Designing a nanobody against a DUF2093 domain-containing protein

How can a binder fit a surface where charged side chains, small nonpolar groups and exposed backbone lie close together? Covering a nonpolar group is usually favorable, but covering a polar one strips away water that the binder must replace with a suitable partner. A site spanning strands, loops and helices on a DUF2093 domain-containing protein from Hyphomicrobiaceae poses this problem to a 119-residue nanobody.

Target sequence: MSTADTLLGLKTEARVKYLDSDFQVMAPGDFVRCAVTAKPIAISDLKYWSVDLQEPYLNAEVSARRYKELQEQK

Starting nanobody: QVKLEESGGGLVQAGRSLRLSCAASEHISSFKFMGWFRQAPGKERESVAVISVYYGSTSYADSVKGRFTISRDNAKKTLYLQMNSLKPEDTAVYYCAAKPYDPDSVWSWGQGTQVTVSS

This is the structural model for those sequences.
């Protein structure tokens, strides 16, 4: 057992509602999961999302790719 | 109601391999994510491998990268975890889990299968 075991509680997935200019934490947690890459995103690092799809994205590159993909499917 | 049934656990010697299976009650395409999680005695449940179903992208815990592989068979509604080069620290109850597309949904969990790795 180590100090790292105490930090394992920080691996709780949050439930988040995404809005135009911010997001609301609906159930507390440490991260959300990128809809595209499946990688965890710490809540403190969460900057990119789709309101319409309610999806978080890992970074600007993933977000831009997803947005462009959706526009082309129209 | 989603039902998930794990199988393939057991006692295995370190360095050997094991494959876990998870049978789902619904087509895998109905889920946004599926994955394998584990809980060792006295520890919190942790993610092992998660797949973004539509994209096929996978994310692994650092401790299992290069040794474990998540995969699926859509026709059989089955998710797999191939576990190679097993170590005693991989000993845990392994759970299959799936998250639907509804953003208000929570993960559904199987009942778990025990994996014990002896030295």
């Amino acid at each position: 057992m180590s100090t790292a075991d105490t930090l394992l509680g920080l691996k709780t997935e949050a439930r988040v509602k995404y809005l135009d200019s911010d997001f609301q934490v609906m159930a507390p947690g440490d991260f959300v999961r990128c809809a595209v890459t499946a990688k965890p995103i710490a809540i403190s690092d969460l900057k990119y999302w789709s309101v319409d799809l309610q999806e978080p994205y890992l970074n600007a590159e993933v977000s831009a790719r997803r947005y462009k993909e959706l526009q082309e499917q129209k | 109601q989603v039902k998930l049934e794990e199988s393939g656990g057991g006692l295995v010697q370190a360095g050997r391999s094991l494959r876990l299976s998870c049978a789902a009650s619904e087509h895998i395409s109905s889920f946004k994510f599926m994955g394998w999680f584990r809980q060792a005695p006295g520890k919190e449940r942790e993610s092992v491998a998660v797949i973004s179903v539509y994209y096929g992208s996978t994310s692994y815990a650092d401790s299992v990268k290069g040794r474990f592989t998540i995969s699926r068979d859509n026709a059989k509604k089955t998710l797999y975890l191939q576990m190679n080069s097993l170590k005693p620290e991989d000993t845990a109850v392994y759970y299959c889990a799936a998250k639907p597309y509804d953003p208000d949904s929570v993960w559904s969990w199987g009942q778990g299968t025990q994996v014990t790795v002896s030295s």

All structures and binding effects here are inferred by computation, and none is measured. Numbering runs sequentially along each chain and follows no antibody scheme. Every substitution is in the binder, whose three recognition loops are CDR1, CDR2 and CDR3. Each mutant is made from, and compared with, the best design so far, called the working design.

Mutant 1. Is it correct to say that D104→L, in CDR3, outperforms the starting design in predicted binding? Prediction: Correct; it does better. The aspartate only grazes target R15, whereas leucine rests against target R15, V16 and M26 and forms a backbone hydrogen bond with R15. Binder V106 also gains contact with that arginine. Leucine probably suits the nonpolar parts of these strand residues and helps the loop settle alongside them. D104→L enters the working design.

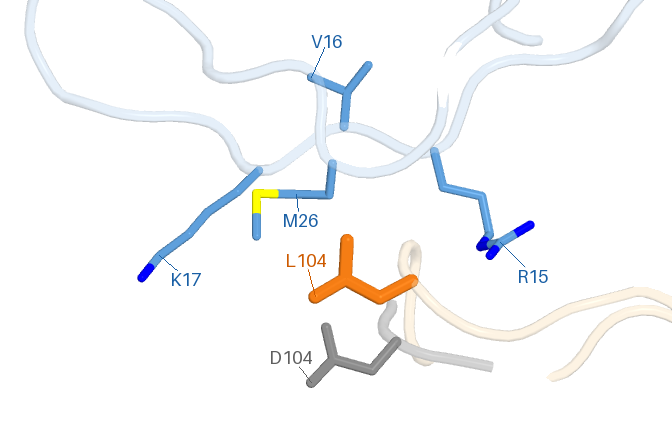
D104→L beside target R15, V16, K17 and M26, with the old side chain gray, the new one orange and target residues blue. Here and below, any dashes link polar atoms that lie close in one sampled model; the description keeps to bonds found in a majority of the models.

Mutant 2. True or false: Y55→W, in CDR2, changes modelled binding very little. Prediction: False; binding deteriorates sharply. The tyrosine lies against target A35, V36 and R66 and hydrogen-bonds to R66, spanning a loop and a helix. With tryptophan, the binder cannot be placed reliably, so there are no new contacts to read. The larger double ring may not fit this space. Y55 stays.

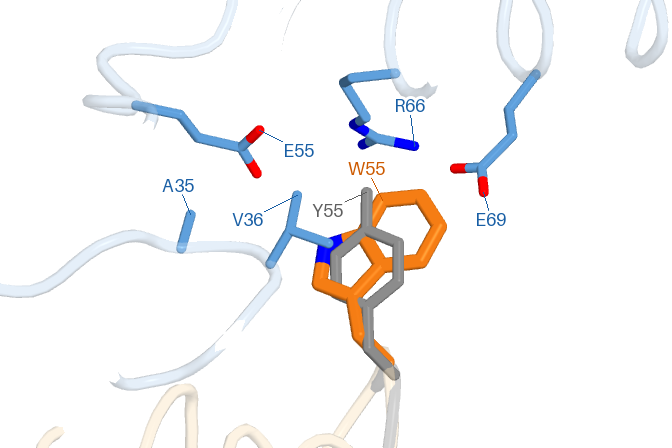
Y55→W laid onto the earlier design's pose, with target A35, V36, E55, R66 and E69.

Mutant 3. Is computed binding preserved, improved or reduced following S52→D in CDR2? Prediction: Greatly reduced. The serine hydrogen-bonds to the backbone of target A35, while the mutant has no dependable bound arrangement. Aspartate lacks the hydroxyl donor and would plausibly bring a negative charge close to backbone carbonyl oxygens. The substitution is dropped.

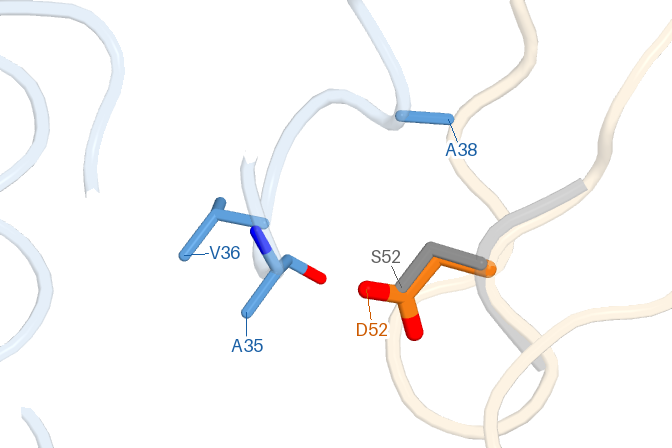
S52→D laid onto the earlier design's pose, with target A35, V36 and A38.

Mutant 4. Does S59→N, in CDR2, reduce the binder's expected hold on the target? Prediction: No, the hold is about the same. Serine and asparagine both sit against target A38 and K39. The position seems to have room for the larger amide without offering it a new partner. The working design keeps S59.

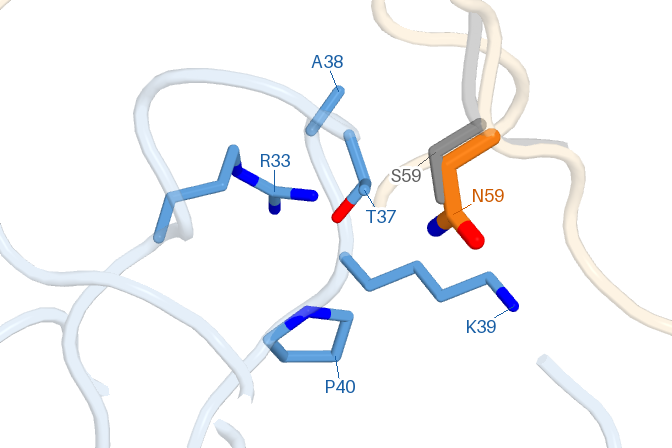
S59→N with target R33, T37, A38, K39 and P40.

Mutant 5. Is it correct that S57→L, in CDR2, beats the working design in predicted binding? Prediction: Incorrect; the two are on par. The serine touches target T37 and hydrogen-bonds to the backbone of target V36. Leucine gives up that bond but leans on both residues, while binder S52 picks up a bond to the same V36 backbone. These changes may offset one another. S57 is retained.

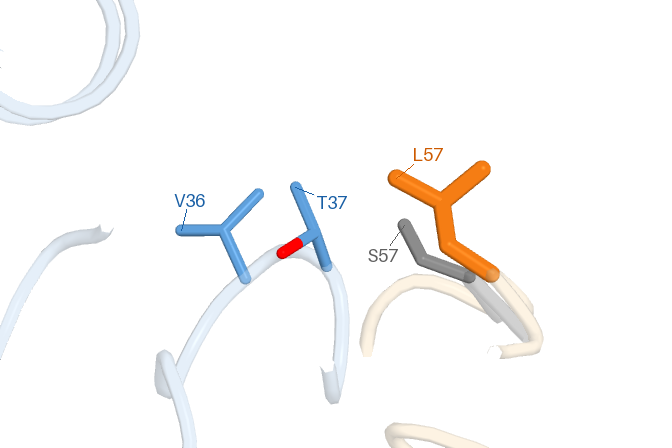
S57→L with target V36 and T37.

Mutant 6. True or false: Y55→N, in CDR2, makes little difference to computed binding. Prediction: False; binding deteriorates severely. Tyrosine reaches target A35, V36 and R66, but no trustworthy complex emerges with asparagine. Although an amide can form hydrogen bonds, it is probably too short and polar to replace the ring. Together with the tryptophan result, this suggests a need for a particular size and shape. Tyrosine remains.

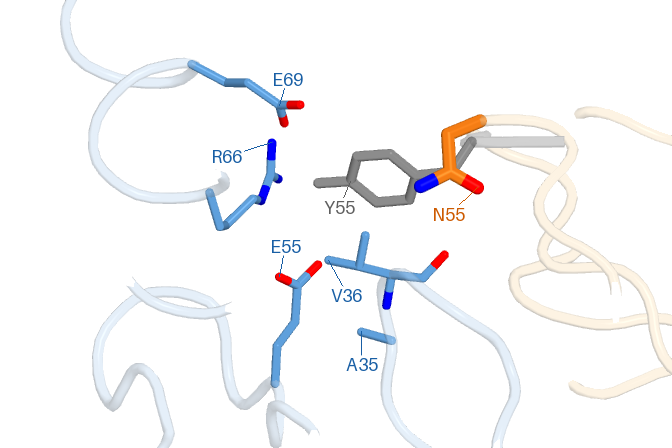
Y55→N laid onto the earlier design's pose, with target A35, V36, E55, R66 and E69.

Mutant 7. Is modelled binding preserved, improved or reduced following K32→R in CDR1? Prediction: Improved. Lysine touches target A35 and E55 and forms a salt bridge with E55. Arginine keeps the bridge, and binder P103 gains contact with target Y18. The broad guanidinium group may pair better with the carboxylate, although the benefit could also come through the added CDR3 contact. K32→R is carried forward with D104→L.

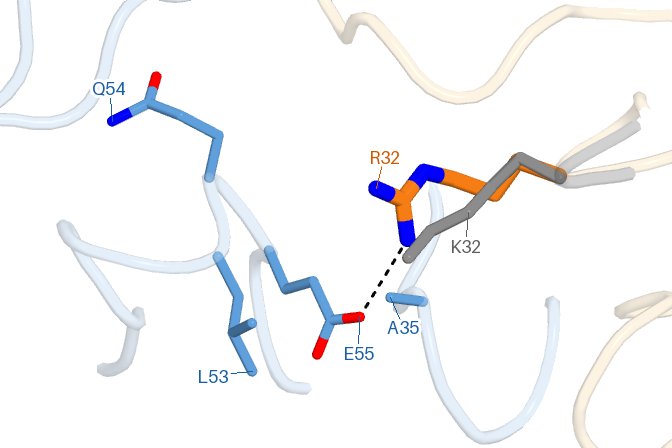
K32→R with target A35, L53, Q54 and E55.

Mutant 8. Does S52→T, in CDR2, loosen the binder's predicted hold? Prediction: No, the hold becomes firmer. Serine hydrogen-bonds to the backbone of target A35; threonine bonds to that of target V36 and nestles against V36 and A38. Binder Y55 also shifts its packing from target R66 to E69. The added methyl group plausibly fills a small gap while the hydroxyl remains available to the backbone. S52→T joins the working design.

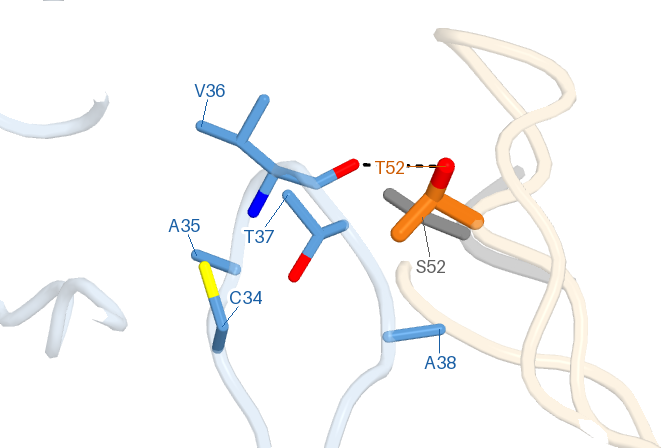
S52→T with target C34, A35, V36, T37 and A38.

Mutant 9. Is it correct to expect I51→N, in CDR2, to bind better than the working design? Prediction: Incorrect; it falls far short. Isoleucine only brushes target A38, and asparagine makes no consistent contact. Binder E44 gains a salt bridge with target K11, and binder T52 gains contact with target T37, so the contacts do not explain the loss. Isoleucine may support CDR2 from within the nanobody's fold. I51 stays.

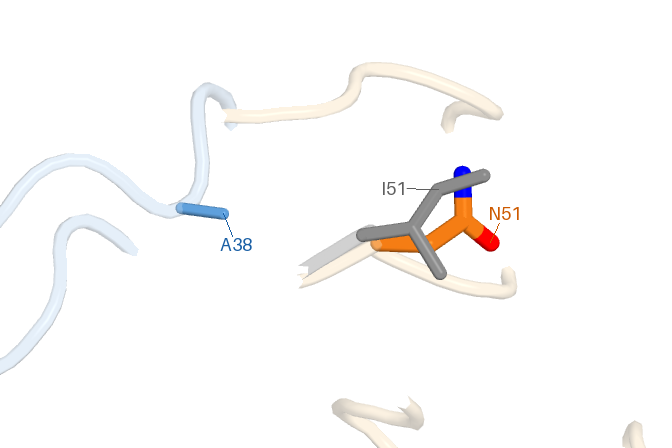
I51→N with target A38.

Mutant 10. True or false: V50→I, in CDR2, changes predicted binding very little. Prediction: True. Both side chains lie against target R33 and A38. Both are nonpolar and branched near the backbone, and the extra carbon appears to fit without adding anything useful. The working design keeps V50.

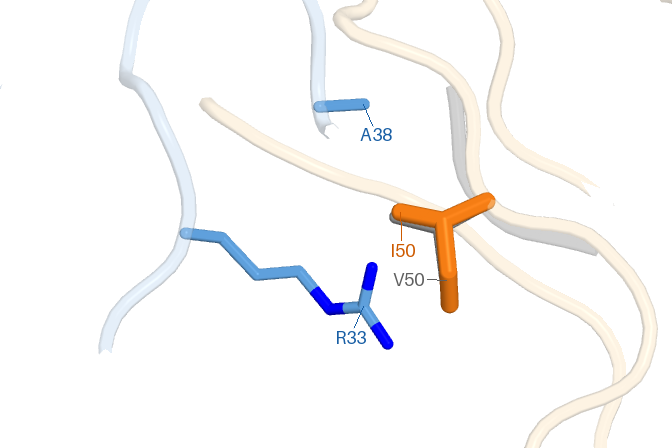
V50→I with target R33 and A38.

Mutant 11. Is expected binding preserved, improved or reduced following T52→I in CDR2? Prediction: Reduced, by a wide margin. Threonine touches target V36 and A38 and bonds to the V36 backbone, whereas isoleucine leaves the binder's placement unresolved. It replaces the hydroxyl with a bulkier ethyl group. Taken with serine and aspartate, this suggests that the position needs a small, neutral side chain bearing a hydroxyl. T52 is retained.

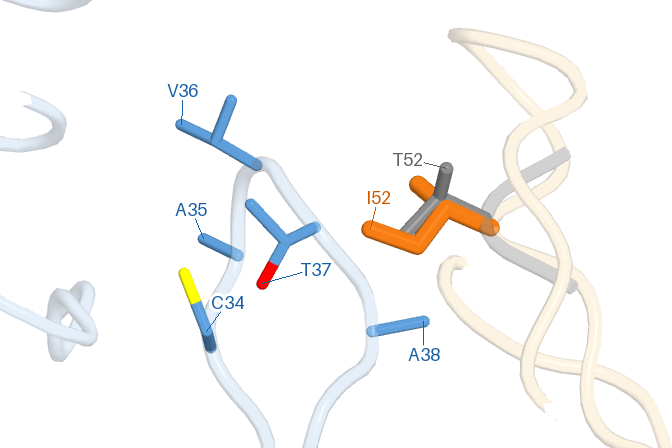
T52→I with target C34, A35, V36, T37 and A38.

Mutant 12. Does S57→T, in CDR2, weaken the modelled hold on the target? Prediction: No, the hold is essentially unaffected. Threonine reproduces serine's bond to the target V36 backbone and its contact with target T37. Binder T52, however, loses both its bond and its packing with target V36, which suggests that those interactions alone do not explain the benefit of T52. S57 stays.

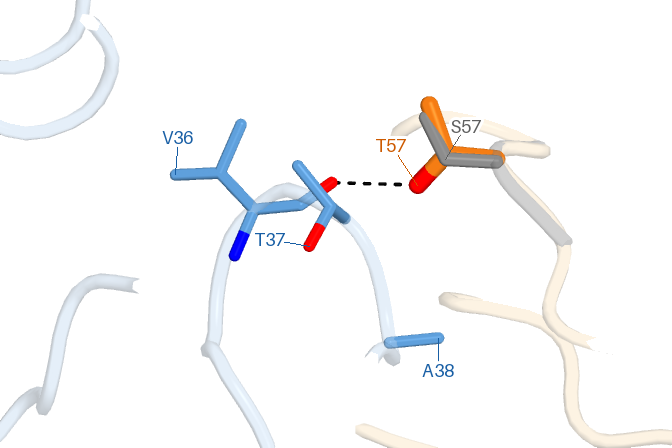
S57→T with target V36, T37 and A38.

Mutant 13. Is it correct that R32→P, in CDR1, surpasses the working design in computed binding? Prediction: Incorrect; it underperforms badly. Arginine touches target A35 and forms the salt bridge with target E55, while proline has no lasting partner. Binder F33 also loses target A38, and binder T52 loses target V36. Removing the charge and constraining the loop's backbone may both contribute. R32 remains.

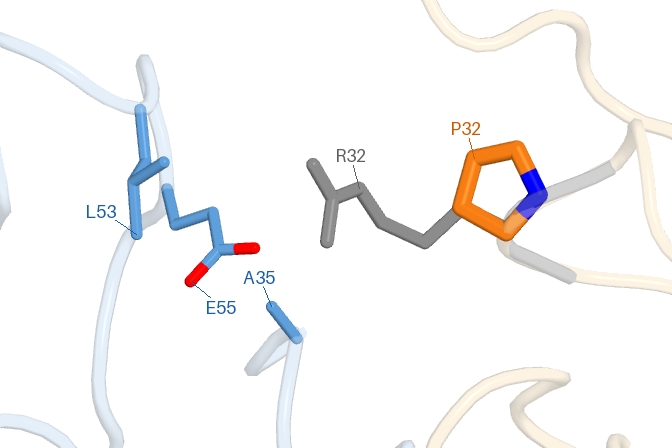
R32→P with target A35, L53 and E55.

Mutant 14. True or false: F33→D, in CDR1, leaves predicted binding nearly unchanged. Prediction: False; binding deteriorates. The binder's phenylalanine covers target R33, C34, A35 and A38, but aspartate scarcely reaches target R33. Binder R32 loses its salt bridge and bonds to the backbone of target R33 instead, while binder S47 loses its hydrogen bond to that residue. An opposite charge near the target's arginine seems a poor exchange for broad nonpolar coverage. The substitution is dropped.

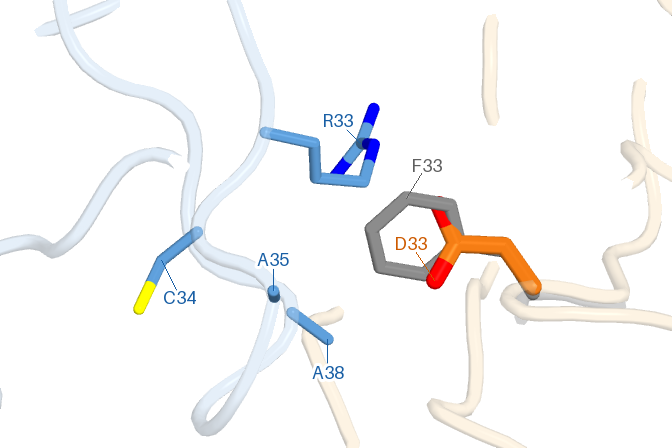
F33→D with target R33, C34, A35 and A38.

Mutant 15. Is computed binding preserved, improved or reduced following P103→R in CDR3? Prediction: Strongly reduced. Proline rests on target Y18 and Q54, whereas arginine finds no stable contact. Neighboring binder L104 loses its backbone bond to target R15 and its packing against R15 and V16. A new salt bridge from binder K99 to target E13 does not compensate. The compact, rigid proline probably helps position the leucine. P103 stays.

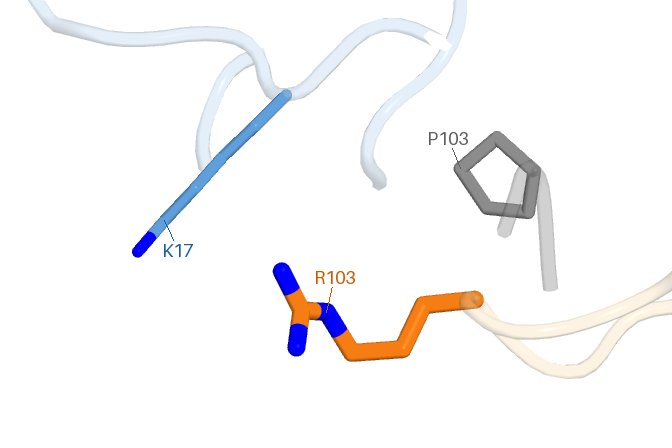
P103→R with target K17, the old binder laid onto the new pose.

Mutant 16. Does V50→R, in CDR2, reduce how well the binder is expected to hold the target? Prediction: Yes, the hold is much reduced. Valine sits against target R33 and A38, but the mutant docks differently, with its arginine against target Q73. A spot that accepts valine or isoleucine probably cannot house a long, positive side chain beside the target's own arginine. V50 is retained.

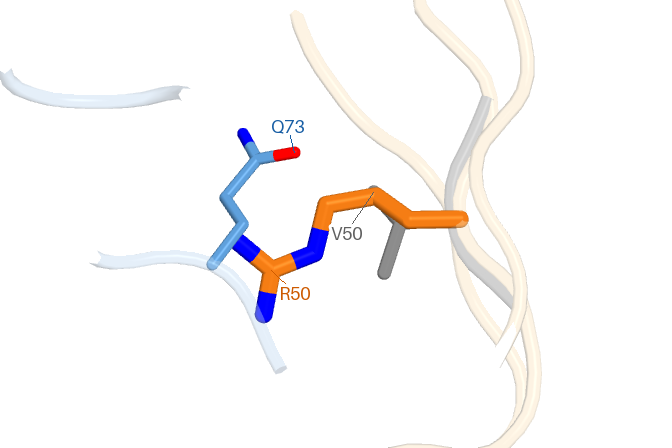
V50→R with target Q73, the old binder laid onto the new pose.

Mutant 17. Is it correct to say that F33→I, in CDR1, outperforms the working design in modelled binding? Prediction: Incorrect; it does far worse. Phenylalanine spans target R33, C34, A35 and A38, and isoleucine yields no convincing placement. Since both a charged and an aliphatic replacement lose ground, the flat ring seems to matter beyond its nonpolar character. Binder F33 remains.

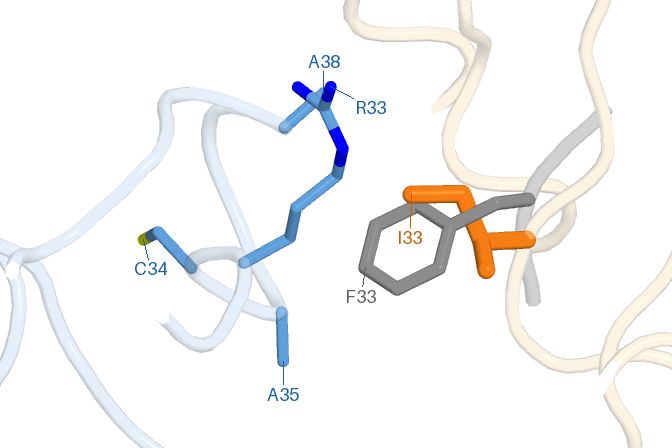
F33→I with target R33, C34, A35 and A38.

Mutant 18. True or false: Y55→F, in CDR2, has little effect on predicted binding. Prediction: True. Tyrosine touches target V36 and E69 and hydrogen-bonds to target R66 and E69. Phenylalanine loses those bonds but lies against V36 and R66. Elsewhere, binder Y54 gains a hydrogen bond to target Q73, and binder E46 meets target M1. Given the tryptophan and asparagine results, the six-membered ring appears more important than its hydroxyl, though the new contacts may compensate. Y55 stays.

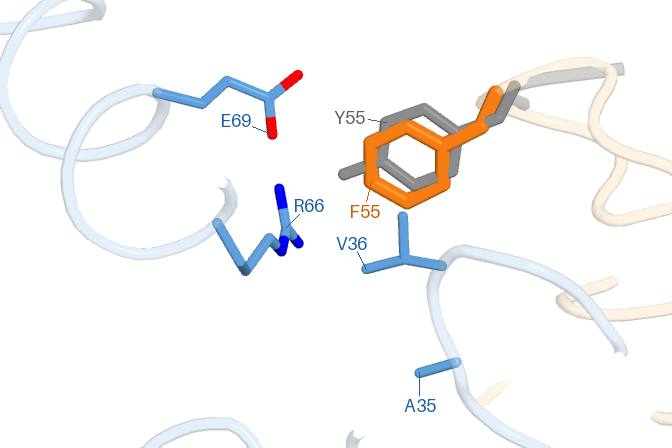
Y55→F with target A35, V36, R66 and E69.

The best design overall is K32→R + S52→T + D104→L. It is predicted to bind far better than the starting nanobody, and its interface is modelled with confidence.

Final sequence: QVKLEESGGGLVQAGRSLRLSCAASEHISSFRFMGWFRQAPGKERESVAVITVYYGSTSYADSVKGRFTISRDNAKKTLYLQMNSLKPEDTAVYYCAAKPYDPLSVWSWGQGTQVTVSS

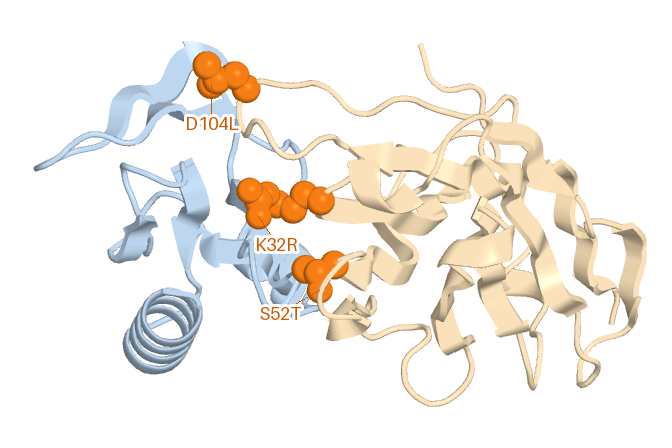
The whole final complex, with the target pale blue, the binder pale orange and the side chains that differ from the start as orange spheres.

What does this target want from a binder? The predictions favor a close fit around the target stretch from R33 to A38. The binder supplies it with phenylalanine at 33, valine or isoleucine at 50, a small hydroxyl-bearing residue at 52, preferably threonine, and tyrosine or phenylalanine at 55. Beyond that stretch, they favor arginine at binder position 32 to pair with target E55, proline at 103 against target Y18 and Q54, and leucine at 104 against target R15, V16 and M26. Binder positions 57 and 59 accept the replacements tried without a predicted gain.

The predictions argue against aspartate at binder positions 33, 52 and 104, arginine at 50 or 103, isoleucine at 33 or 52, proline at 32, and tryptophan or asparagine at 55. They also favor isoleucine over asparagine at binder position 51, even though it hardly meets the target.